The binder covers two strand edges on its target, a DUF1488 family protein from Sphingomonadales, together with neighbouring loops and patches of helix. It lays a strand of its own along each edge, pairing backbone with backbone.

Target sequence: MREEFPLHDATFDGIVIMEKVATLYFRATDGRGCEARLSGIDALHMDDFQQGNIVVLFETTTGEPPRKTVGLERLYGSPHPSAAKQYHEKSEAFLARKHRAIEAGELTVVEMVPAIGADLLATCERVEFNYHGHGS

Starting binder: MRRSSLEVRIIFPDGSVLEVPPDASVTPSEPVTVEIVANFADVKSLRVEQAPDGSGEIIIRRRDGRTIRLTLPPGPNRVRLEVRRR

The predicted pose of the binder on its target:
Amino acid sequence: MREEFPLHDATFDGIVIMEKVATLYFRATDGRGCEARLSGIDALHMDDFQQGNIVVLFETTTGEPPRKTVGLERLYGSPHPSAAKQYHEKSEAFLARKHRAIEAGELTVVEMVPAIGADLLATCERVEFNYHGHGS
Amino acid sequence: MRRSSLEVRIIFPDGSVLEVPPDASVTPSEPVTVEIVANFADVKSLRVEQAPDGSGEIIIRRRDGRTIRLTLPPGPNRVRLEVRRR
Repeated sequence: MREEFPLHDATFDGIVIMEKVATLYFRATDGRGCEARLSGIDALHMDDFQQGNIVVLFETTTGEPPRKTVGLERLYGSPHPSAAKQYHEKSEAFLARKHRAIEAGELTVVEMVPAIGADLLATCERVEFNYHGHGS
Repeated sequence: MRRSSLEVRIIFPDGSVLEVPPDASVTPSEPVTVEIVANFADVKSLRVEQAPDGSGEIIIRRRDGRTIRLTLPPGPNRVRLEVRRR
């Protein structure tokens, strides 16, 4: 299942991580605040958080392969290019296990693609979304 | 048995780098790039927030009770964050 959340053109204001829960804070285009809560985080990578972060896409994937633009090596790392073959093989096997967990529905990939600013990739167990002023 | 780790680096416009000590408050006088690499085993909580003028605050509370606080000036700051379970 691949699910796009209604955050296109939203402002991304920040992130708070406590234990293995990340709460991402947004302001929608109508000025309404909203939050995405990522629970059971396995790994999280955020790049280029700056002034005026604007979201193009906020999408979750589980139970099917991630988009090919999703590079899990950005999230988990990879060996130096000159490293011995065995380190490359271990890294490839580790990433393959993560890919299989996502395909099996055991892990969720969260991708936030910016127009400006923050680019975010995470793997976690569950994602919840909440708009302020909508019944929760 | 793995040791917890937390790395916080401030990269200034001239390319110089400050490795932030584990219990420090830093207020750069100019916009900077901040790189944070953390493991859940070492970090109790982490906050990255930004005001509309580009000023910001990063607060990292470690499980051992020590705290890093970065107060970023207005302007084009950039923050990179990596957090992993292990």

All structures and outcomes here are computed, and none has been tested experimentally. Edited positions are always the binder's, and the residues they contact are the target's. The starting binder is the first running best, and edits carry forward only where stated.

## Positions 40 and 83

Phe40 rests on the target's Glu19, Lys20 and Ile41, while Val83 pairs with Leu44. Does changing phenylalanine 40 to lysine and valine 83 to isoleucine disrupt association?

Yes, predicted association weakens. Lys40 gains a salt bridge to Asp42 and Ile83 reaches Ile17, but the aromatic packing goes and the binder's Arg84 leaves the target's Leu75 and Tyr76. Those losses may outweigh the gains.

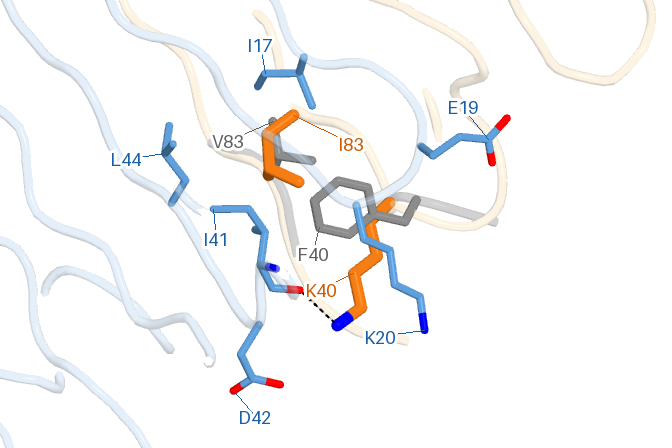
Phenylalanine 40 to lysine and valine 83 to isoleucine near Ile17, Lys20, Asp42 and Leu44, with old side chains gray, new ones orange and target residues blue. These views use one predicted model apiece and draw its polar contacts as dashes; a bond that most other predictions lack is treated as absent in the text.

## Positions 40 and 50

The binder's Gln50 pairs with Asp13 and contacts the target's Phe49, Gln50 and Gln51. Following glutamine 50 to phenylalanine, with phenylalanine 40 to lysine again, how does binding compare?

It is predicted to be far worse, and the binder finds no reliable position. Neither edit can be singled out.

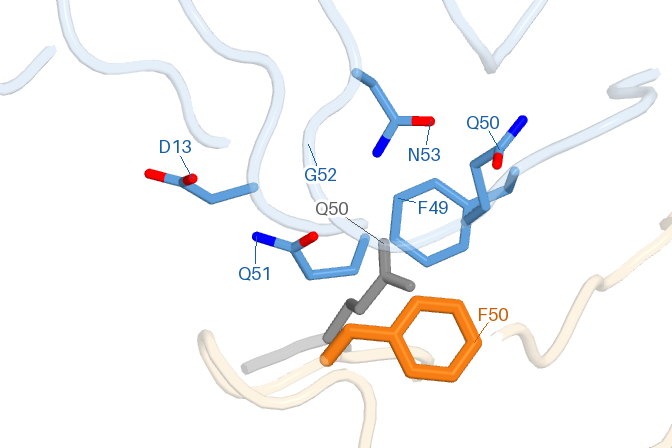
Glutamine 50 to phenylalanine near the target's Asp13, Phe49, Gln50 and Gln51.

## Positions 48 and 78

Val48 lies against the target's Ile15 and Phe49, and Arg78 forms a salt bridge with Asp48. What happens with valine 48 to isoleucine and arginine 78 to glutamine?

Predicted binding deteriorates. Ile48 keeps the same partners, but neutral Gln78 only grazes the target, making the lost charge pair a plausible cause.

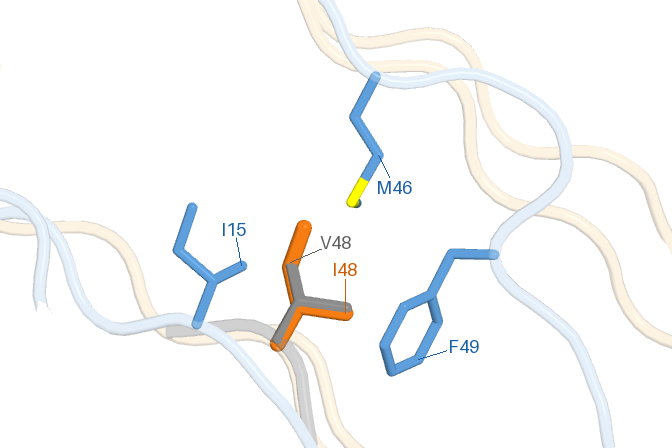
Valine 48 to isoleucine beside the target's Ile15, Met46 and Phe49.

## Positions 81 and 83

Leu81 nestles against the target's Leu44 and Met46, near the binder's Val83. Do leucine 81 to isoleucine and valine 83 to methionine compromise binding?

Yes, modelled binding suffers. Backbone pairing survives and Met83 reaches Ile17, but Ile81 loses Leu44. Branching close to the backbone may fit this hydrophobic patch less well.

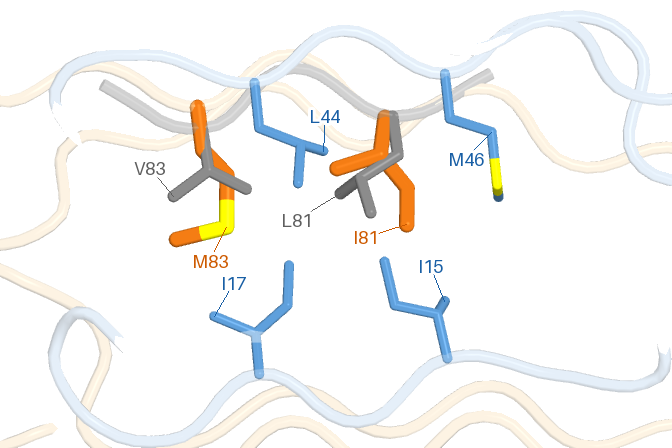
Leucine 81 to isoleucine and valine 83 to methionine near Ile17, Leu44 and Met46.

## Positions 49, 53 and 79

Glu49 and Asp53 only skim the target, whereas Val79 bonds to the backbone of Asp48 and Phe49 and leans on the latter's ring. How does a design with glutamate 49 to asparagine, aspartate 53 to glutamate and valine 79 to alanine fare?

It fares far worse in prediction, with no dependable placement. Alanine may be too small to cover the ring, though that edit is not isolated.

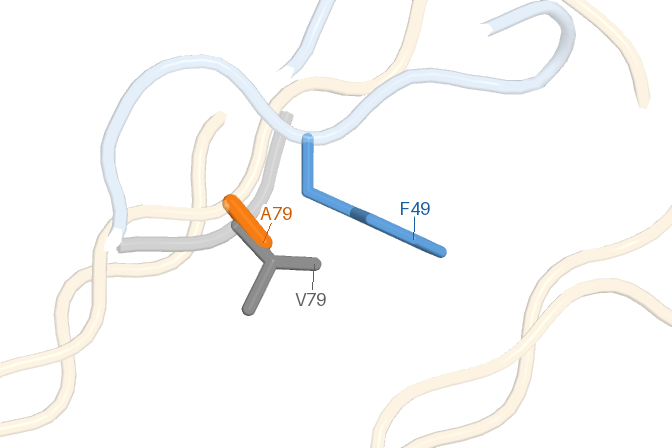
Valine 79 to alanine beside the target's Phe49.

## Positions 49 and 85

Arg85 forms a salt bridge with the target's Asp42 but lies near the similarly charged Lys20. Does arginine 85 to lysine, with glutamate 49 to aspartate at that lightly touching position, compromise binding?

Yes, computed binding falls. Asp49 remains marginal, and Lys85 loses the bridge while staying near Lys20, perhaps retaining repulsion without compensation.

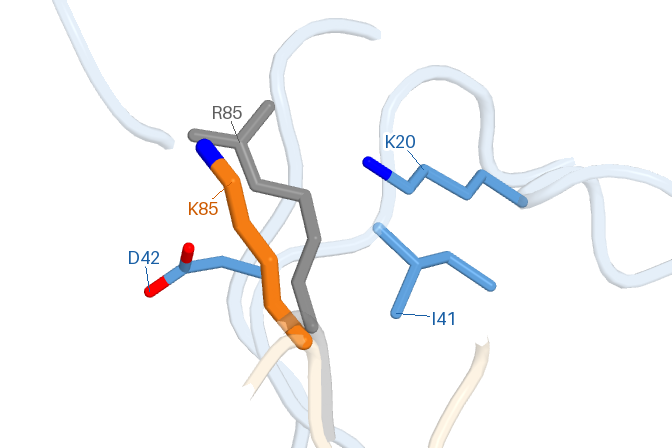
Arginine 85 to lysine near the target's Lys20, Ile41 and Asp42.

## Positions 40, 83 and 85

Phe40 and Arg85 both touch the target's Lys20, and Val83 pairs with Leu44. Do phenylalanine 40 to serine, valine 83 to leucine and arginine 85 to glutamine disrupt association?

Yes, severely, according to the prediction, which yields no trustworthy arrangement. Losing the ring's packing could contribute, but the effects cannot be separated.

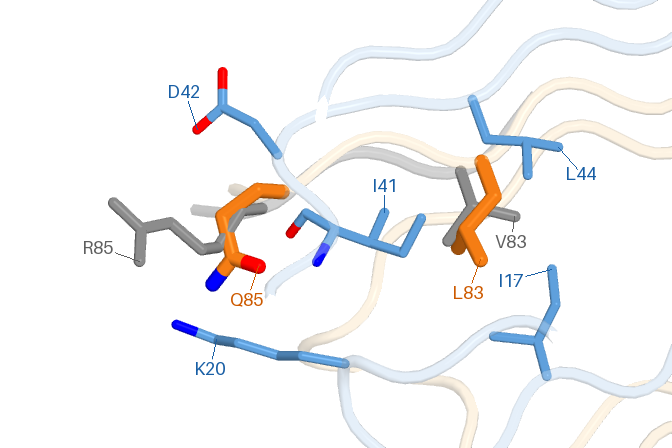
Arginine 85 to glutamine and valine 83 to leucine near Lys20, Asp42 and Leu44.

## Positions 79 and 81

Val79 and Leu81 cover the target's Phe49, Leu44 and Met46. Following valine 79 to lysine and leucine 81 to tryptophan, how does binding compare?

It is expected to be much worse, and the binder's placement is uncertain. A charge and a bulky ring may both be hard to bury between these closely paired strands.

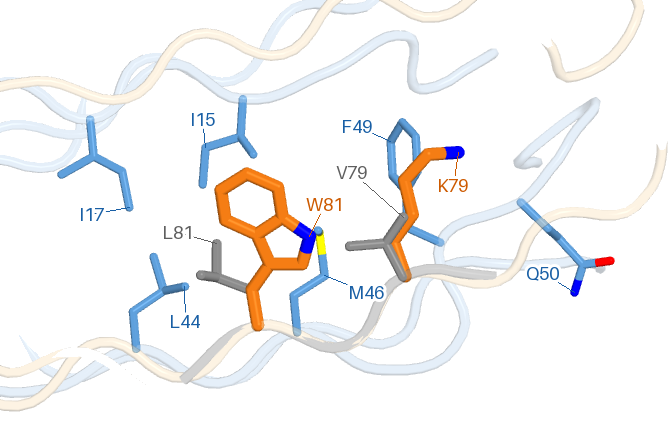
Leucine 81 to tryptophan and valine 79 to lysine, laid onto the earlier design's pose, near Leu44, Met46 and Phe49.

## Positions 47, 48 and 78

Arg47 lies on the target's Val16, Val48 on Ile15 and Phe49, and Arg78 bridges to Asp48. What happens with arginine 47 to isoleucine, valine 48 to threonine and arginine 78 to lysine?

Predicted binding deteriorates sharply, leaving no convincing complex. One possible cause is threonine's hydroxyl, placed among hydrophobic neighbours.

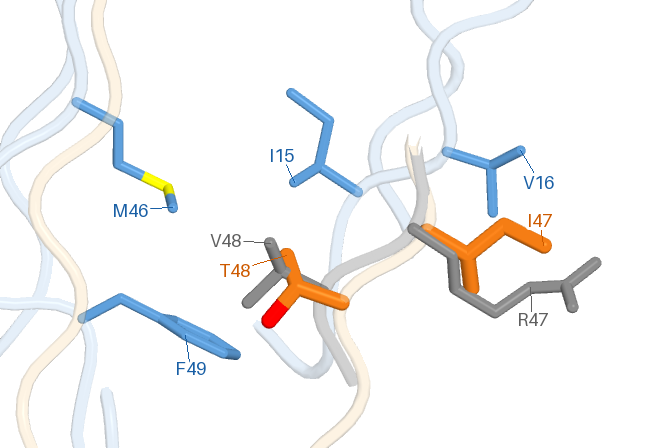
Valine 48 to threonine and arginine 47 to isoleucine near Ile15, Val16 and Phe49.

## Positions 48, 84 and 85

Arg84 bonds to the backbone of the target's Leu75 and rests on Tyr76; Val48 contacts Ile15, and Arg85 contacts Asp42. Do valine 48 to phenylalanine, arginine 84 to isoleucine and arginine 85 to glutamine compromise binding?

Yes, the predicted loss is large, with no reliable binding geometry. Phe48 might crowd its site, and Ile84 has no side-chain hydrogen bond to offer.

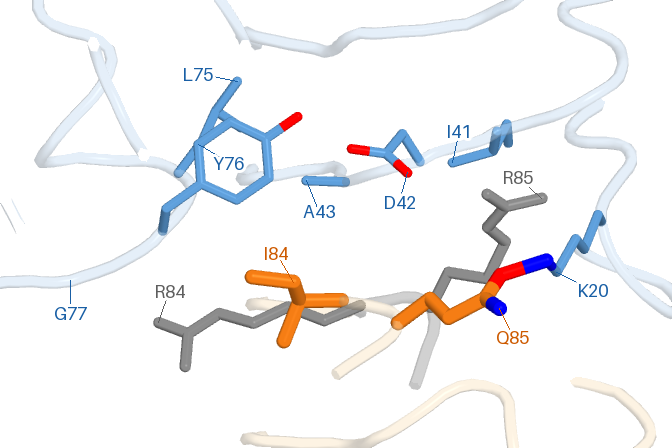
Arginine 85 to glutamine and arginine 84 to isoleucine near Asp42, Leu75 and Tyr76.

## Positions 40 and 44

Phe40 sits against the target's Glu19, Lys20 and Ile41, and Lys44 pairs with Glu19's backbone. How does a design with phenylalanine 40 to tryptophan and lysine 44 to arginine fare?

It is predicted to fare worse. Trp40 reaches Ile17 and bonds to Ile41, but Arg44 loses the backbone pairing and the binder's Arg84 slips off Tyr76. The larger residues may unsettle this end of the interface.

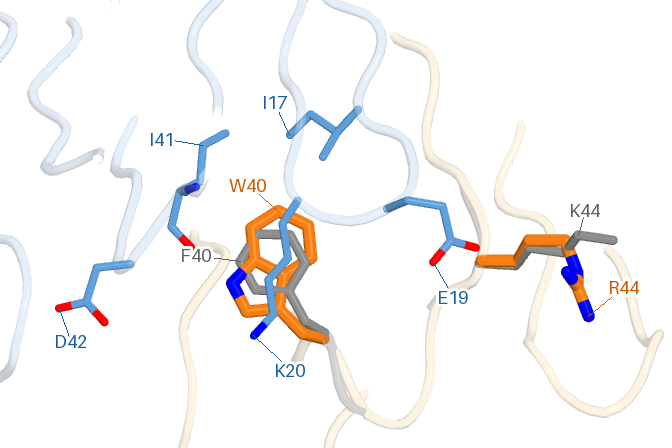
Phenylalanine 40 to tryptophan and lysine 44 to arginine near Ile17, Glu19, Lys20 and Ile41.

## Positions 46, 63 and 81

Leu46 pairs with the target's Ile17, Arg63 bridges to Glu19, and Leu81 touches Leu44 and Met46. Do leucine 46 to glutamate, arginine 63 to glutamate and leucine 81 to methionine compromise binding?

No, predicted binding improves, and all three edits enter the running best. Glu46 keeps the backbone bond, Glu63 loses contact, and Met81 exchanges Leu44 for Ile15 and Ile17. Flexible methionine may suit the space between the two edges, but credit cannot be assigned.

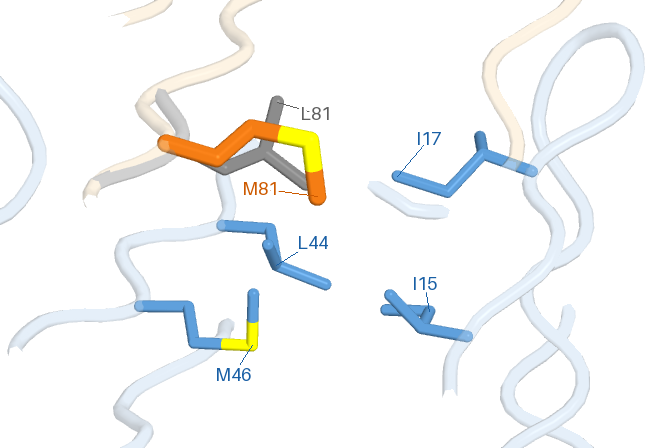
Leucine 81 to methionine among the target's Ile15, Ile17, Leu44 and Met46.

## Positions 52 and 86

Pro52 makes a backbone hydrogen bond to the target's Gln51, and Arg86 brushes Phe94. Do proline 52 to alanine and arginine 86 to lysine disrupt association?

Yes, modelled association is much weaker. Neither new residue holds a lasting contact. Such small losses hardly explain the drop, although proline's rigidity may help shape its loop.

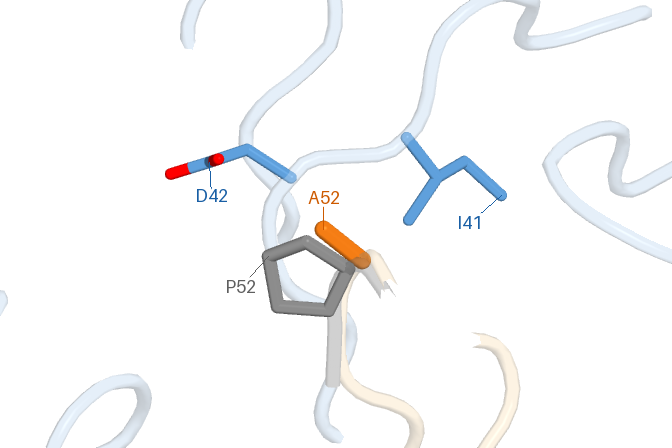
Proline 52 to alanine, with the old binder laid onto the new pose and the target's Ile41 and Asp42 drawn.

## Positions 50 and 63

The binder's Gln50 contacts Asp13 and the target's Phe49 to Gln51 loop, while Glu63 has no stable partner. Following glutamine 50 to threonine and glutamate 63 to arginine, how does binding compare?

It is predicted to be better, and both edits carry forward. Thr50 keeps only Asp13 and Phe49, and the binder's Phe40 loses a contact with Ile17. Arg63, however, regains the Glu19 salt bridge. Replacing a like charge with an opposite one plausibly helps, as may threonine's preference for strands.

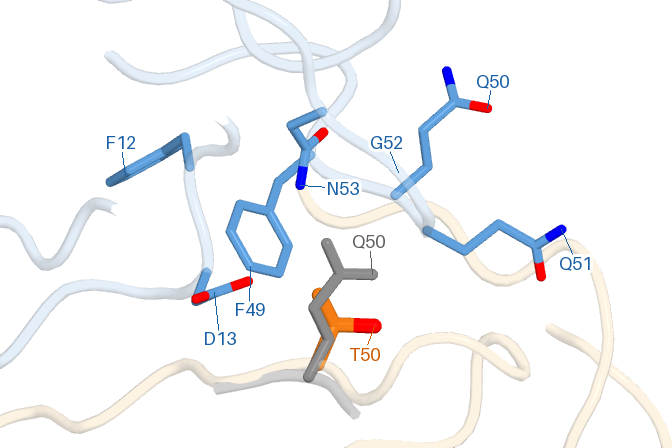
Glutamine 50 to threonine near the target's Asp13, Phe49, Gln50 and Gln51.

## Positions 49 and 85

Glu49 still only skims the target, and Arg85 now bridges to Asp42 and Glu125 while remaining near Lys20. What happens with glutamate 49 to phenylalanine and arginine 85 to serine?

Predicted binding improves, giving a new running best. The binder's Phe49 spreads over Asp13, Gly14, Val16 and Tyr25, Ser85 hydrogen-bonds to Asp42, and Arg86 settles on Phe94. The ring probably covers unused surface, while serine may relieve repulsion from Lys20.

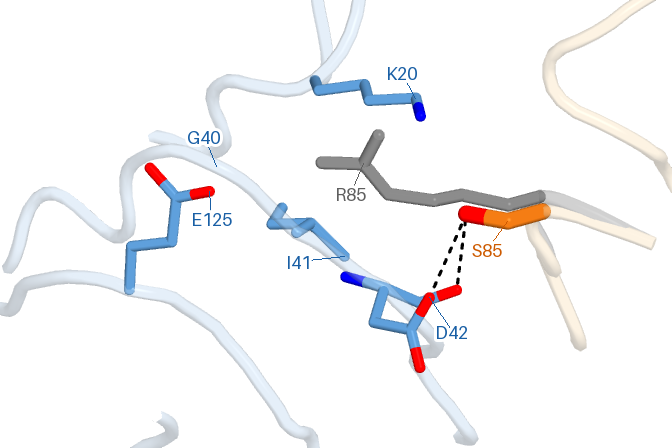
Arginine 85 to serine near the target's Lys20, Asp42 and Glu125.

## Positions 53 and 82

Asp53 lightly touches the target's Gln51, and Glu82 lies against His45. Do aspartate 53 to serine and glutamate 82 to arginine compromise binding?

Yes, computed binding falls steeply and the binder shifts. Ser53 makes no lasting contact, Arg82 leaves His45, and binder residues 81, 84 and 86 lose contacts too. Arginine may fit poorly beside His45, displacing the strand.

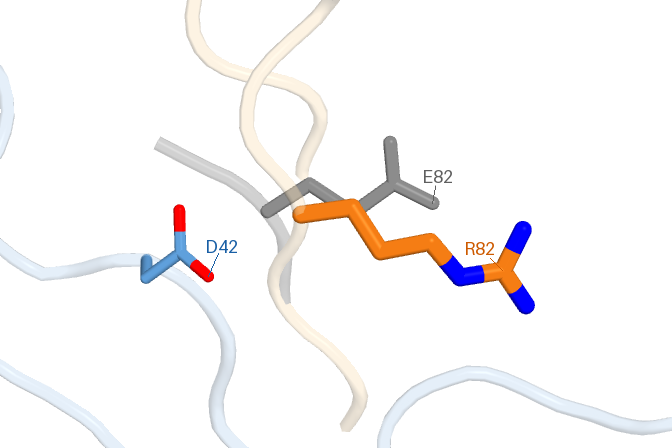
Glutamate 82 to arginine near the target's Asp42, with the old binder laid onto the new pose.

## Positions 80 and 82

Arg80 rests on the target's Asp47, and Glu82 on His45. How does a design with arginine 80 to histidine and glutamate 82 to histidine fare?

It fares about equally in prediction, so the running best stands. His80 hydrogen-bonds to Asp47 and Asp48, while His82 keeps His45 and bonds to Leu75's backbone. These polar bonds may merely replace bonds to water.

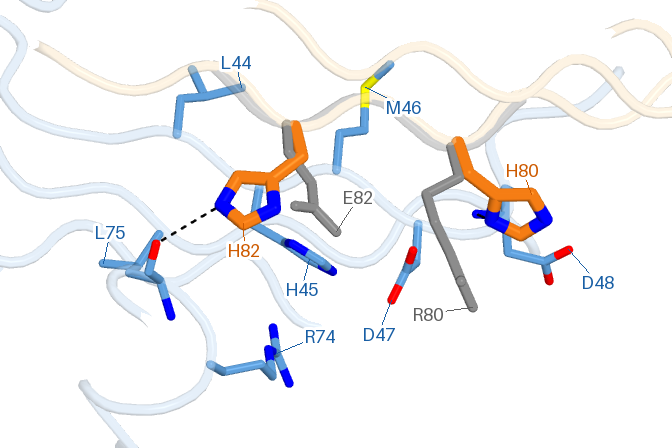
Arginine 80 to histidine and glutamate 82 to histidine near His45, Asp47, Asp48 and Leu75.

## Positions 50, 68 and 81

Thr50 contacts the target's Asp13 and Phe49, Ile68 has no regular partner, and Met81 touches Ile15 and Met46. Do threonine 50 to phenylalanine, isoleucine 68 to valine and methionine 81 to leucine compromise binding?

No, predicted binding roughly matches the running best, which stays. Phe50 loses the Asp13 bond but lies against the target's Phe49 and Gln50, Val68 stays clear, and Leu81 trades Ile15 for Leu44. Both interface positions appear to tolerate alternative packing.

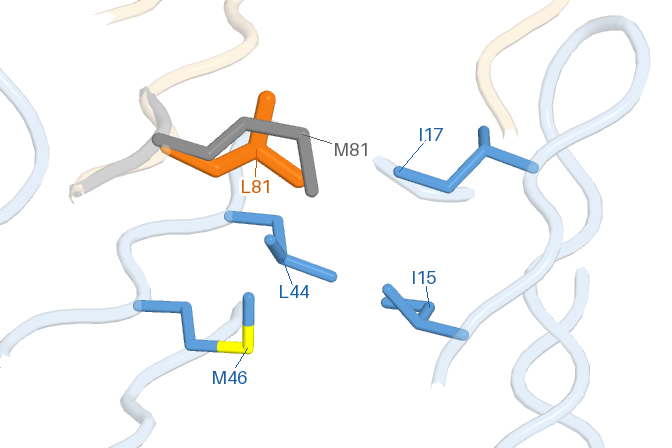
Methionine 81 to leucine among the target's Ile15, Ile17, Leu44 and Met46.

## What the predictions favor

The best design carries Glu46, Phe49, Thr50, Met81 and Ser85, with Arg63 restored. Its interface is confidently modelled, and it is predicted to bind far better than the starting binder.

Final binder: MRRSSLEVRIIFPDGSVLEVPPDASVTPSEPVTVEIVANFADVKSERVFTAPDGSGEIIIRRRDGRTIRLTLPPGPNRVRMEVRSR

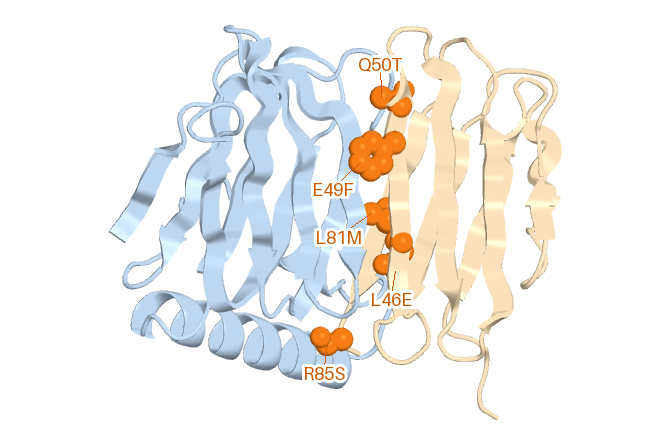
The final complex, with the target pale blue, the binder pale orange and side chains that differ from the start as orange spheres.

The predictions favor backbone pairing along both target edges: binder residues 44 to 50 against Asp13 to Glu19, and 79 to 85 against Asp42 to Phe49. Between them, they favor compact hydrophobic side chains, with valine at binder positions 48, 79 and 83 and methionine or leucine at 81.

Around this core, the favored binder has phenylalanine at 40 and 49, proline at 52, and a small hydrogen-bonding residue at 85. Arginines at 63 and 78 meet the target's Glu19 and Asp48, and another at 84 reaches Leu75 and Tyr76. Positions 50 and 80 appear more permissive.

Because edits came in groups, these preferences remain inferences. The predictions argue against bulky rings or polar groups in the core, against arginine at 82, and against changes that loosen the strand pairing.